Engineer: The target is a glutathione transferase from rosids: MPMPNENPTSNTVVFTCFENCPQESRAIARYYATKYADRGANLLGTTLEERAIVDQWLEVEAHNFNELVYNLVLQLVIFPRMGQPGDLKLVHNCEQKLEKVFDIYEKRLSKTKYLAGDYFTLADLSHLPAIRYLVNDAGLGHLVTDREKVNAWWEDISSRPAWKKLMKLAGY

The starting nanobody, numbered sequentially along its chain, is: QVQLVESGGGLVQPGGRLRLSCAASGFTGDPIIVQWYRQSPGTERELVAAIYAANGGTDYGDSVKGRFTISRDNAKTTVYLEMNSLKPEDTATYYCSAIYSNRRYWGRGTQVTVSS

Computed backbone of the complex, before any changes:
């Protein structure tokens, strides 16, 4: 599990940008996962096997998905707003890799309704902040909408009342 | 409908010059970024140059830095790639691309051939 409370001392500009976005969103998402772990909805998995699958997809999100999206947001949105051009090679590489990640998601979501199985878990929830930035800020929403199952999944998870309430609390 | 149309490609001798144009139509606002890519047969597409709408900033691939210049006209409807000191290695199909309205658009490409 990523530890959102670390404040690295190197590359202050990069970490300052990410400190406000991904760490706060994950902490808030974990809060709601715990608070609304009600009647038959277990966001973390129940059996050892279910938890392992949820944890697997959380690792995919943290190491393969999240990093790609935040690099794109940094290069396409944040650095230009600060008066710096982005890194062309990094944008190209991240976009290519993200297309492959979404192809994997499309294949997975063709077999299950959600990433870790048949019901919504933290594995799905953890993607909400990054995809929101991808769609709303980076201008690359087509990566989602061009994939039938990924798009249906995104519309399902982003329409949930808990996420909408969190967005209102965060000022969105 | 949003379209990107490249022009200005052709055959040129090493050391020569070309100016590529990317005419945008159907854009009702600024794209986030407009880019030139190139691709030779059997290779992956390579980023060549970019111009950002937010501040007009530019960036270039290492192989073309100092030789190519990307720019936009005042009406922001055409993006140019000025190519100087052309080398045989610059031979490729050149594509215009833009991120606009939550989608990346591509032109159909224009061929640049650098050969004696």
């Amino acid at each position: 599990m990523p530890m959102p409370n670390e404040n690295p001392t190197s590359n202050t500009v990069v970490f300052t940008c990410f400190e406000n976005c991904p760490q706060e969103s994950r902490a808030i998402a974990r809060y709601y996962a715990t608070k609304y772990a009600d009647r038959g909805a277990n966001l973390l998995g129940t059996t050892l096997e279910e938890r392992a699958i949820v944890d697997q997809w959380l690792e995919v999100e943290a190491h393969n998905f999240n990093e790609l999206v935040y690099n794109l947001v940094l290069q396409l949105v944040i650095f230009p707003r600060m008066g710096q051009p982005g890194d062309l090679k990094l944008v190209h590489n991240c976009e290519q890799k993200l297309e492959k990640v979404f192809d994997i998601y499309e294949k997975r979501l063709s077999k299950t309704k959600y990433l870790a199985g048949d019901y919504f878990t933290l594995a799905d929830l953890s993607h909400l902040p990054a995809i929101r930035y991808l769609v709303n800020d980076a201008g690359l929403g087509h990566l989602v909408t061009d994939r039938e199952k990924v798009n249906a999944w995104w519309e399902d998870i982003s329409s949930r009342p808990a996420w909408k309430k969190l967005m209102k609390l965060a000022g969105y | 409908q949003v379209q990107l149309v490249e022009s200005g490609g052709g055959l040129v001798q090493p050391g020569g010059r070309l100016r590529l144009s990317c005419a945008a139509s159907g854009f009702t606002g600024d794209p986030i970024i407009v880019q030139w890519y190139r691709q030779s047969p059997g290779t992956e597409r390579e980023l060549v140059a970019a111009i950002y709408a937010a501040n007009g900033g530019t960036d270039y691939g290492d192989s073309v830095k100092g030789r190519f210049t990307i720019s936009r006209d005042n009406a922001k409807t055409t993006v140019y790639l000025e190519m100087n000191s052309l080398k045989p290695e610059d031979t490729a199909t050149y594509y215009c691309s833009a991120i606009y309205s939550n989608r990346r658009y591509w032109g159909r490409g224009t061929q640049v051939t650098v050969s004696s």

All structures here are computed, and every verdict on binding comes from assessing those modelled interfaces, with nothing measured.

The first step is I32W, in the binder's CDR1, where isoleucine rests against target A138. Does the change weaken or strengthen predicted binding?

Analyst: It weakens it greatly, and no reliable bound arrangement emerges. Tryptophan's double ring is probably too bulky for this spot. The starting design remains the template, the best design so far, on which the next change is made.

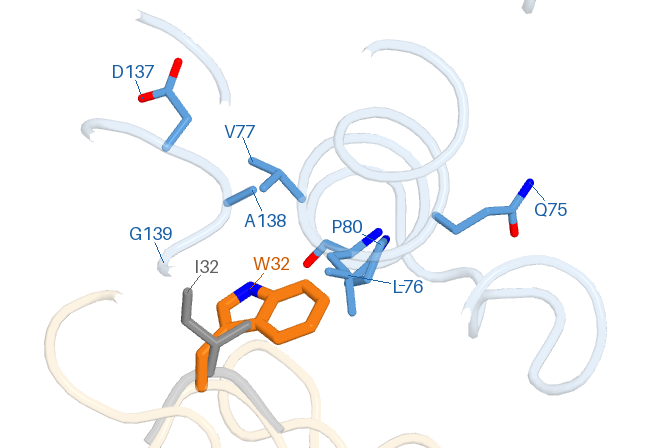
Binder change I32W, overlaid on the earlier pose near target L76, A138 and G139, with the old side chain gray, the new one orange and target residues blue. Here and below, any dashes link polar atoms that lie close in one sampled model; some don't hold up in repeat predictions, and the text doesn't count them.

Engineer: In CDR2, Y52 lies against target P80, P85 and G86 and hydrogen-bonds to the G86 backbone. Is Y52R tolerated without loss of modelled affinity?

Analyst: Yes, and predicted affinity even improves, so R52 enters the template. Arginine contacts target L76 and P80 and hydrogen-bonds to the L76 backbone. Other binder contacts rearrange: Y37 gains a hydrogen bond to target H92, I33 shifts from L76 to L88, L47 leaves L88, and N55 trades its backbone partner P80 for Q84. The gain may come from this wider resettling as much as from arginine itself.

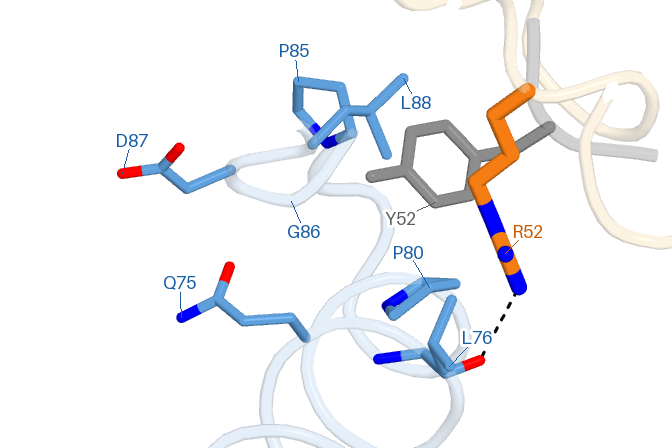
Binder change Y52R beside target L76, P80, P85 and G86.

Engineer: G57, also in CDR2, only grazes target P85 and L88. What does G57K do to the computed affinity?

Analyst: It lowers it sharply, leaving no convincing docked structure. Glycine's sparse contacts don't explain why, though these particular neighbours may not accommodate a long side chain. The template keeps G57.

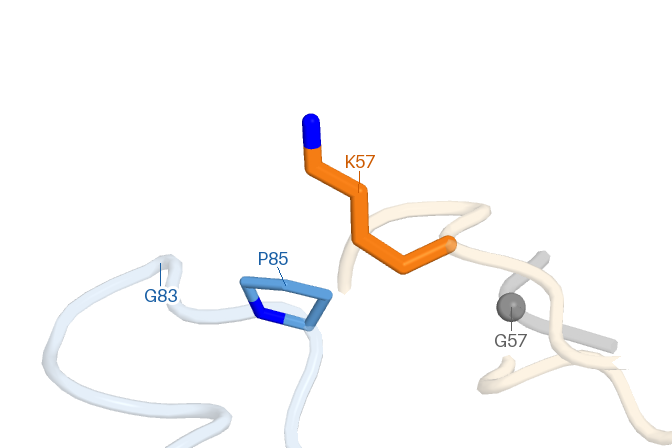
Binder change G57K near target G83 and P85.

Engineer: CDR2's N55 touches target P85 and hydrogen-bonds to the Q84 backbone. Does N55Y weaken or strengthen binding in the model?

Analyst: Neither; predicted binding is about steady. Tyrosine gives up both contacts and leans on target P80. A ring against proline may offset the loss, or the position may contribute little. N55 stays.

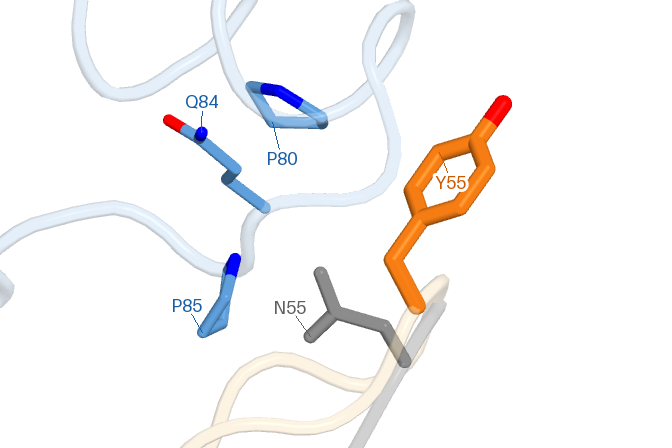
Binder change N55Y beside target P80, Q84 and P85.

Engineer: In the current template, binder I32 sits against target G139. Is I32L tolerated without loss of predicted affinity?

Analyst: Yes, it is even expected to bind better, and L32 joins R52 in the template. Leucine meets target L76, while binder N55 loses its hydrogen bond to Q84. Leucine is the same size as isoleucine but branches farther from the backbone, which plausibly suits this hydrophobic neighbour.

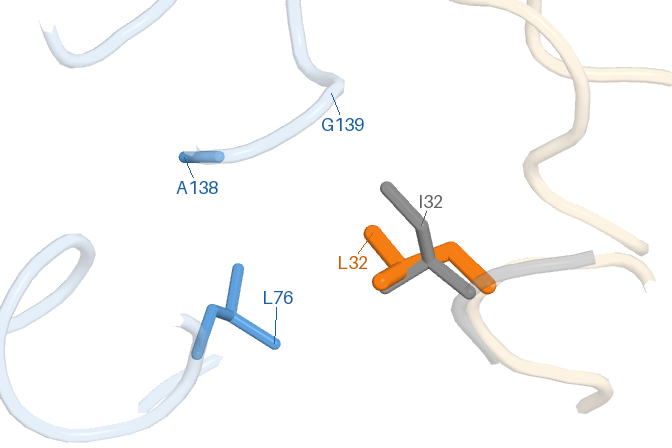
Binder change I32L among target L76, A138 and G139.

Engineer: The next step combines L32T, G57V and N102T. L32 contacts target L76, and G57 skims P85 and L88. N102, in CDR3, hydrogen-bonds to the backbones of target V135, L140 and G141, rests on G139 and G141, and forms a main-chain bond with H142. What do these changes do to modelled affinity?

Analyst: They lower it drastically, and the complex can't be modelled with confidence. Threonine may be too short to reproduce asparagine's hydrogen bonds, but no single change can be blamed. None is kept.

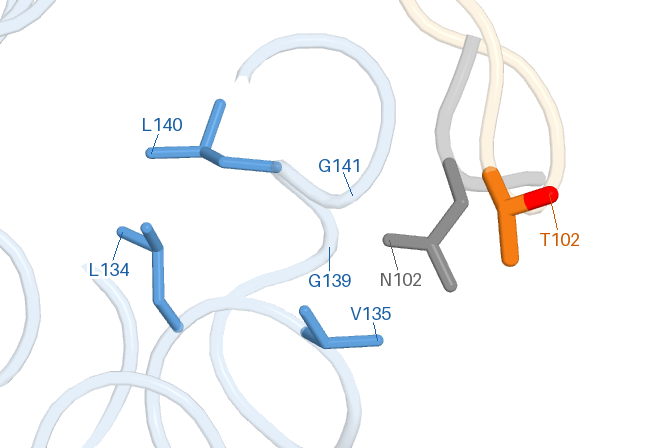
Binder change N102T, overlaid on the earlier pose near target V135, G139, L140 and G141.

Engineer: I33, in CDR1, makes only glancing contact with target L88. Does I33D weaken or strengthen predicted binding?

Analyst: It weakens it severely, with no dependable placement on the target. A carboxylate beside a leucine would likely lose water without gaining a polar partner. The template keeps I33.

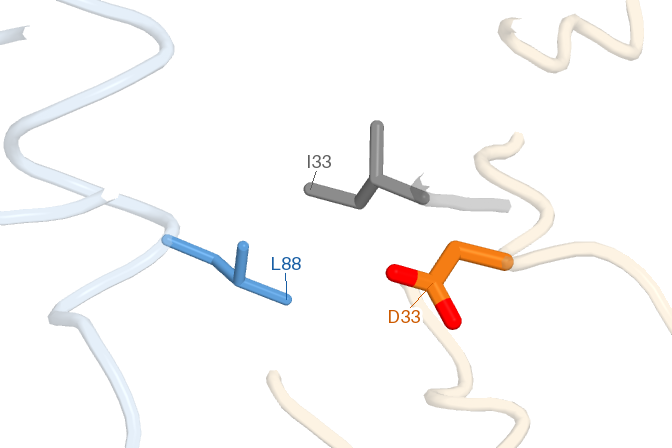
Binder change I33D next to target L88.

Engineer: Now take I33M, G57K and T58I together. I33 and CDR2's T58 each brush target L88, and G57 brushes P85 and L88. Are they tolerated without loss of computed affinity?

Analyst: Yes, and predicted affinity rises, so all three enter the template. K57 lies along target P85 and L88 and hydrogen-bonds to the G86 backbone. M33 lightly touches L76, L88 and V91, while I58 has no lasting contact. Binder L32 loses its packing on L76, and D59 its contacts with K89.

Lysine's hydrocarbon stem and amino tip seem suited to this loop, yet G57K alone fared very badly earlier. Its effect apparently depends on the residues at 32, 33 or 58, and the credit belongs to the combination.

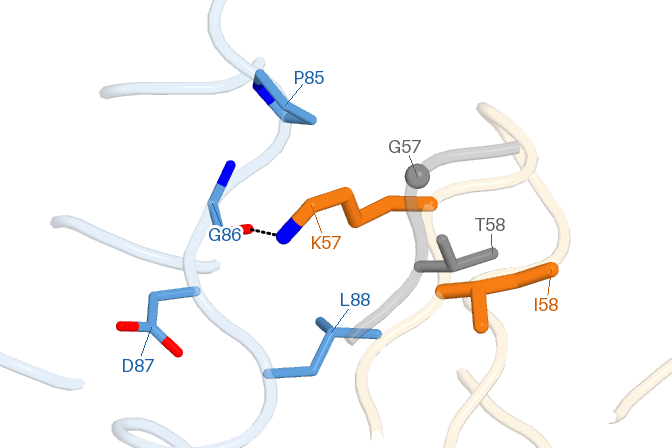
Binder changes G57K and T58I near target P85, G86, D87 and L88.

Engineer: V34, in CDR1, has no persistent contact with the target. What does V34M do to predicted affinity?

Analyst: Nothing meaningful; modelled affinity holds steady. Methionine makes no stable contact either, which probably explains the indifference, although binder R52 stops packing against target L76. V34 stays.

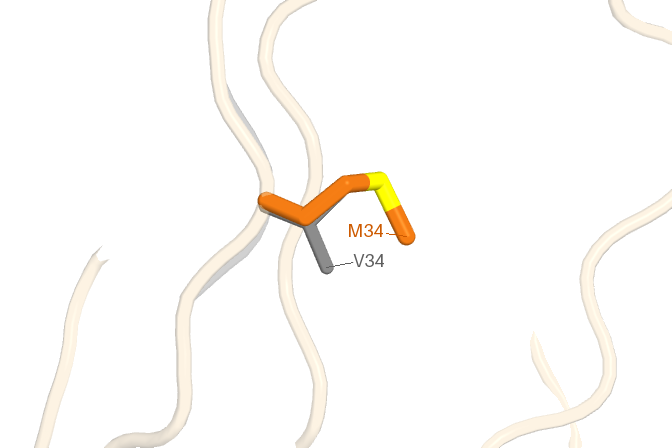
Binder change V34M, with no target residue close enough to be drawn.

Engineer: Consider M33R, R52P and D59F. M33 grazes target L76, L88 and V91. R52 contacts L76 and L88 and bonds to the L76 backbone. D59, in CDR2, touches L88 and bonds to its backbone, but sits near the like-charged target D87. Does the set weaken or strengthen modelled binding?

Analyst: Predicted binding weakens greatly, and no trustworthy complex appears. Proline cannot donate arginine's hydrogen bond, and R33 would bring charge to a hydrophobic patch. Either could outweigh any relief from repulsion at 59, but the effects can't be separated. The template is unchanged.

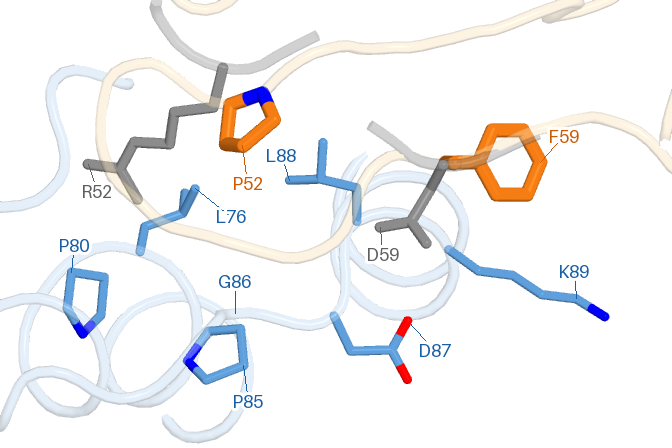
Binder changes D59F and R52P near target L76, P80, D87 and L88.

Engineer: Binder K57 rests on target P85 and L88 and bonds to the G86 backbone. Is K57Y tolerated without loss of predicted affinity?

Analyst: No, the model shows a loss. Tyrosine contacts target Q84 and P85 and hydrogen-bonds to the G83 backbone instead. Giving up G86 and L88 seems a poor trade, so K57 stays.

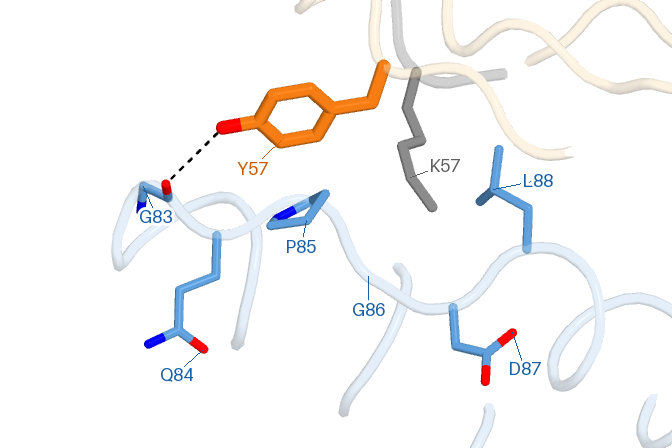
Binder change K57Y along target G83, Q84, P85, G86 and L88.

Engineer: R52Y restores the original binder residue, replacing an arginine that touches target L76 and L88 and bonds to the L76 backbone. What does it do to computed affinity?

Analyst: It lowers it a great deal. Tyrosine makes those same contacts, and the one evident loss is binder K57's packing on target L88, so contacts hardly explain so large a drop. Still, arginine beats tyrosine in both backgrounds, and it stays.

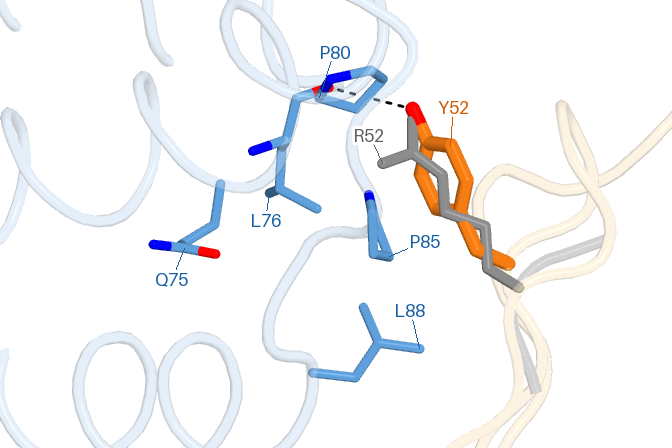
Binder change R52Y beside target L76, P80 and L88.

Engineer: In CDR3, I99 nestles against target L140 and H142. Does I99L weaken or strengthen predicted binding?

Analyst: Neither; it is expected to stay about level. Leucine keeps L140 but loses H142, and the binder's framework residue R45 gains a backbone hydrogen bond with target Q96. Either aliphatic shape appears adequate here. The template keeps I99.

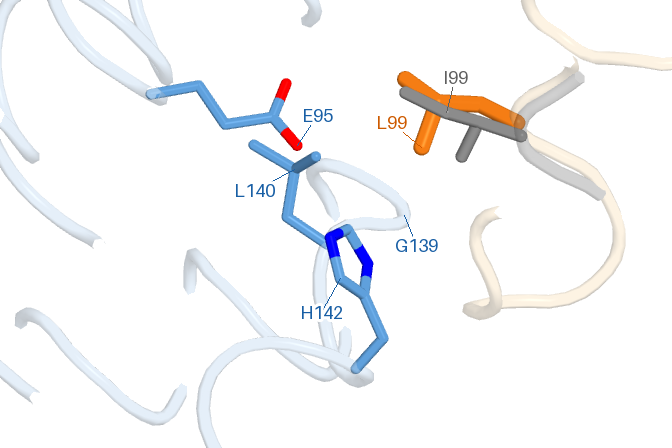
Binder change I99L near target L140 and H142.

Engineer: Binder L32 now only skims target A138, G139 and L140. Is L32Y tolerated without loss of modelled affinity?

Analyst: No, predicted affinity falls. Tyrosine presses on target L76 and A138 and bonds to the A138 backbone, but binder R52 loses L88 and I99 loses L140. The ring may win its own contacts by displacing its neighbours, which fits tryptophan's poor showing here. L32 stays.

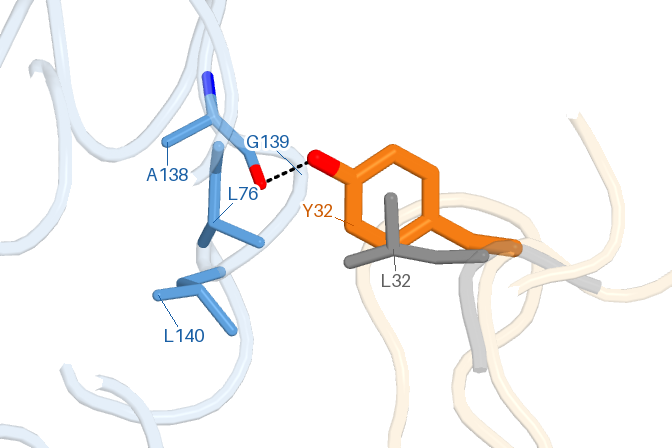
Binder change L32Y among target L76, A138, G139 and L140.

Engineer: Take L32F, A50G and N102F together. L32 grazes target A138 through L140, CDR2's A50 touches L88, and N102 bonds to the backbones of V135, L140, G141 and H142. What happens to predicted affinity?

Analyst: It drops steeply, with no credible binding arrangement. F32 adds another ring at that position, G50 removes a methyl group beside target L88, and F102 cannot form asparagine's side-chain hydrogen bonds. Any of these could contribute, and none is kept.

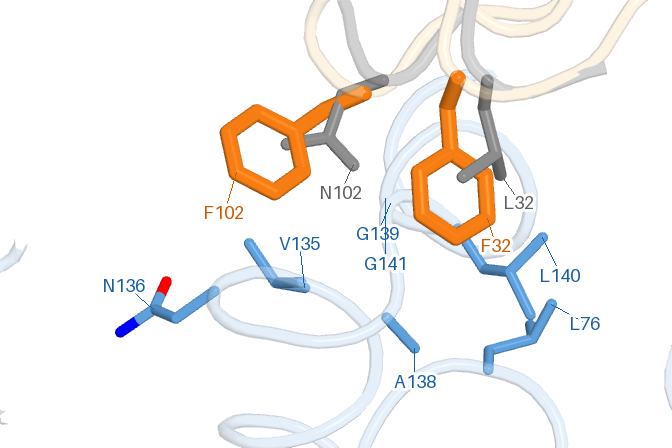
Binder changes N102F and L32F near target L76, V135, A138, G139 and G141.

Engineer: Which design comes out best overall?

Analyst: The template carrying I32L, I33M, Y52R, G57K and T58I. It is predicted to bind far better than the start, with a confidently modelled interface. Its sequence is: QVQLVESGGGLVQPGGRLRLSCAASGFTGDPLMVQWYRQSPGTERELVAAIRAANGKIDYGDSVKGRFTISRDNAKTTVYLEMNSLKPEDTATYYCSAIYSNRRYWGRGTQVTVSS

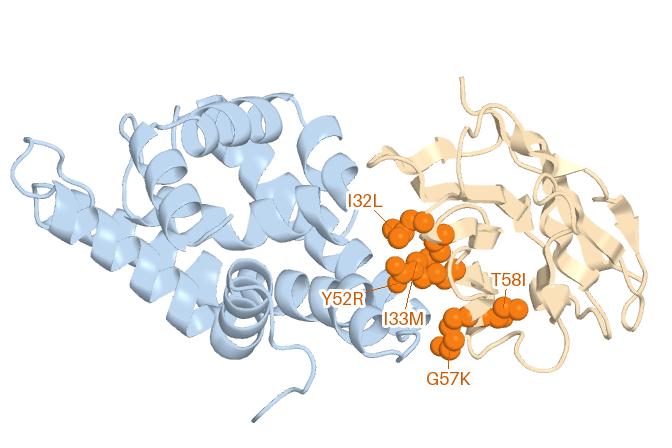
The whole final complex, with the target pale blue, the binder pale orange and the side chains that differ from the start as orange spheres.

Engineer: What does this target want from a binder?

Analyst: The predictions favor long, flexible side chains that cover hydrophobic surface and hydrogen-bond to exposed backbone. Binder R52 does this at target L76, and K57, given suitable neighbours, at P85 and G86. Both also meet L88, as do binder A50 and D59. Position 32 does best with leucine, while 33 appears to suit an uncharged hydrophobic residue and 99 accepts isoleucine or leucine.

In CDR3, N102 ties down the target backbone at V135 and L140 through H142. It looks worth keeping, though it is only ever changed alongside other residues. Binder Y37 and L47 meet target H92, while D62 and R104 form salt bridges with target K89 and E95, respectively; no step tests these.

The predictions argue against large rings at 32, aspartate at 33, and tyrosine at 52 or 57. They also caution that extra contacts at one residue can cost its neighbours theirs, and that a change that fares badly alone can belong to a better combination.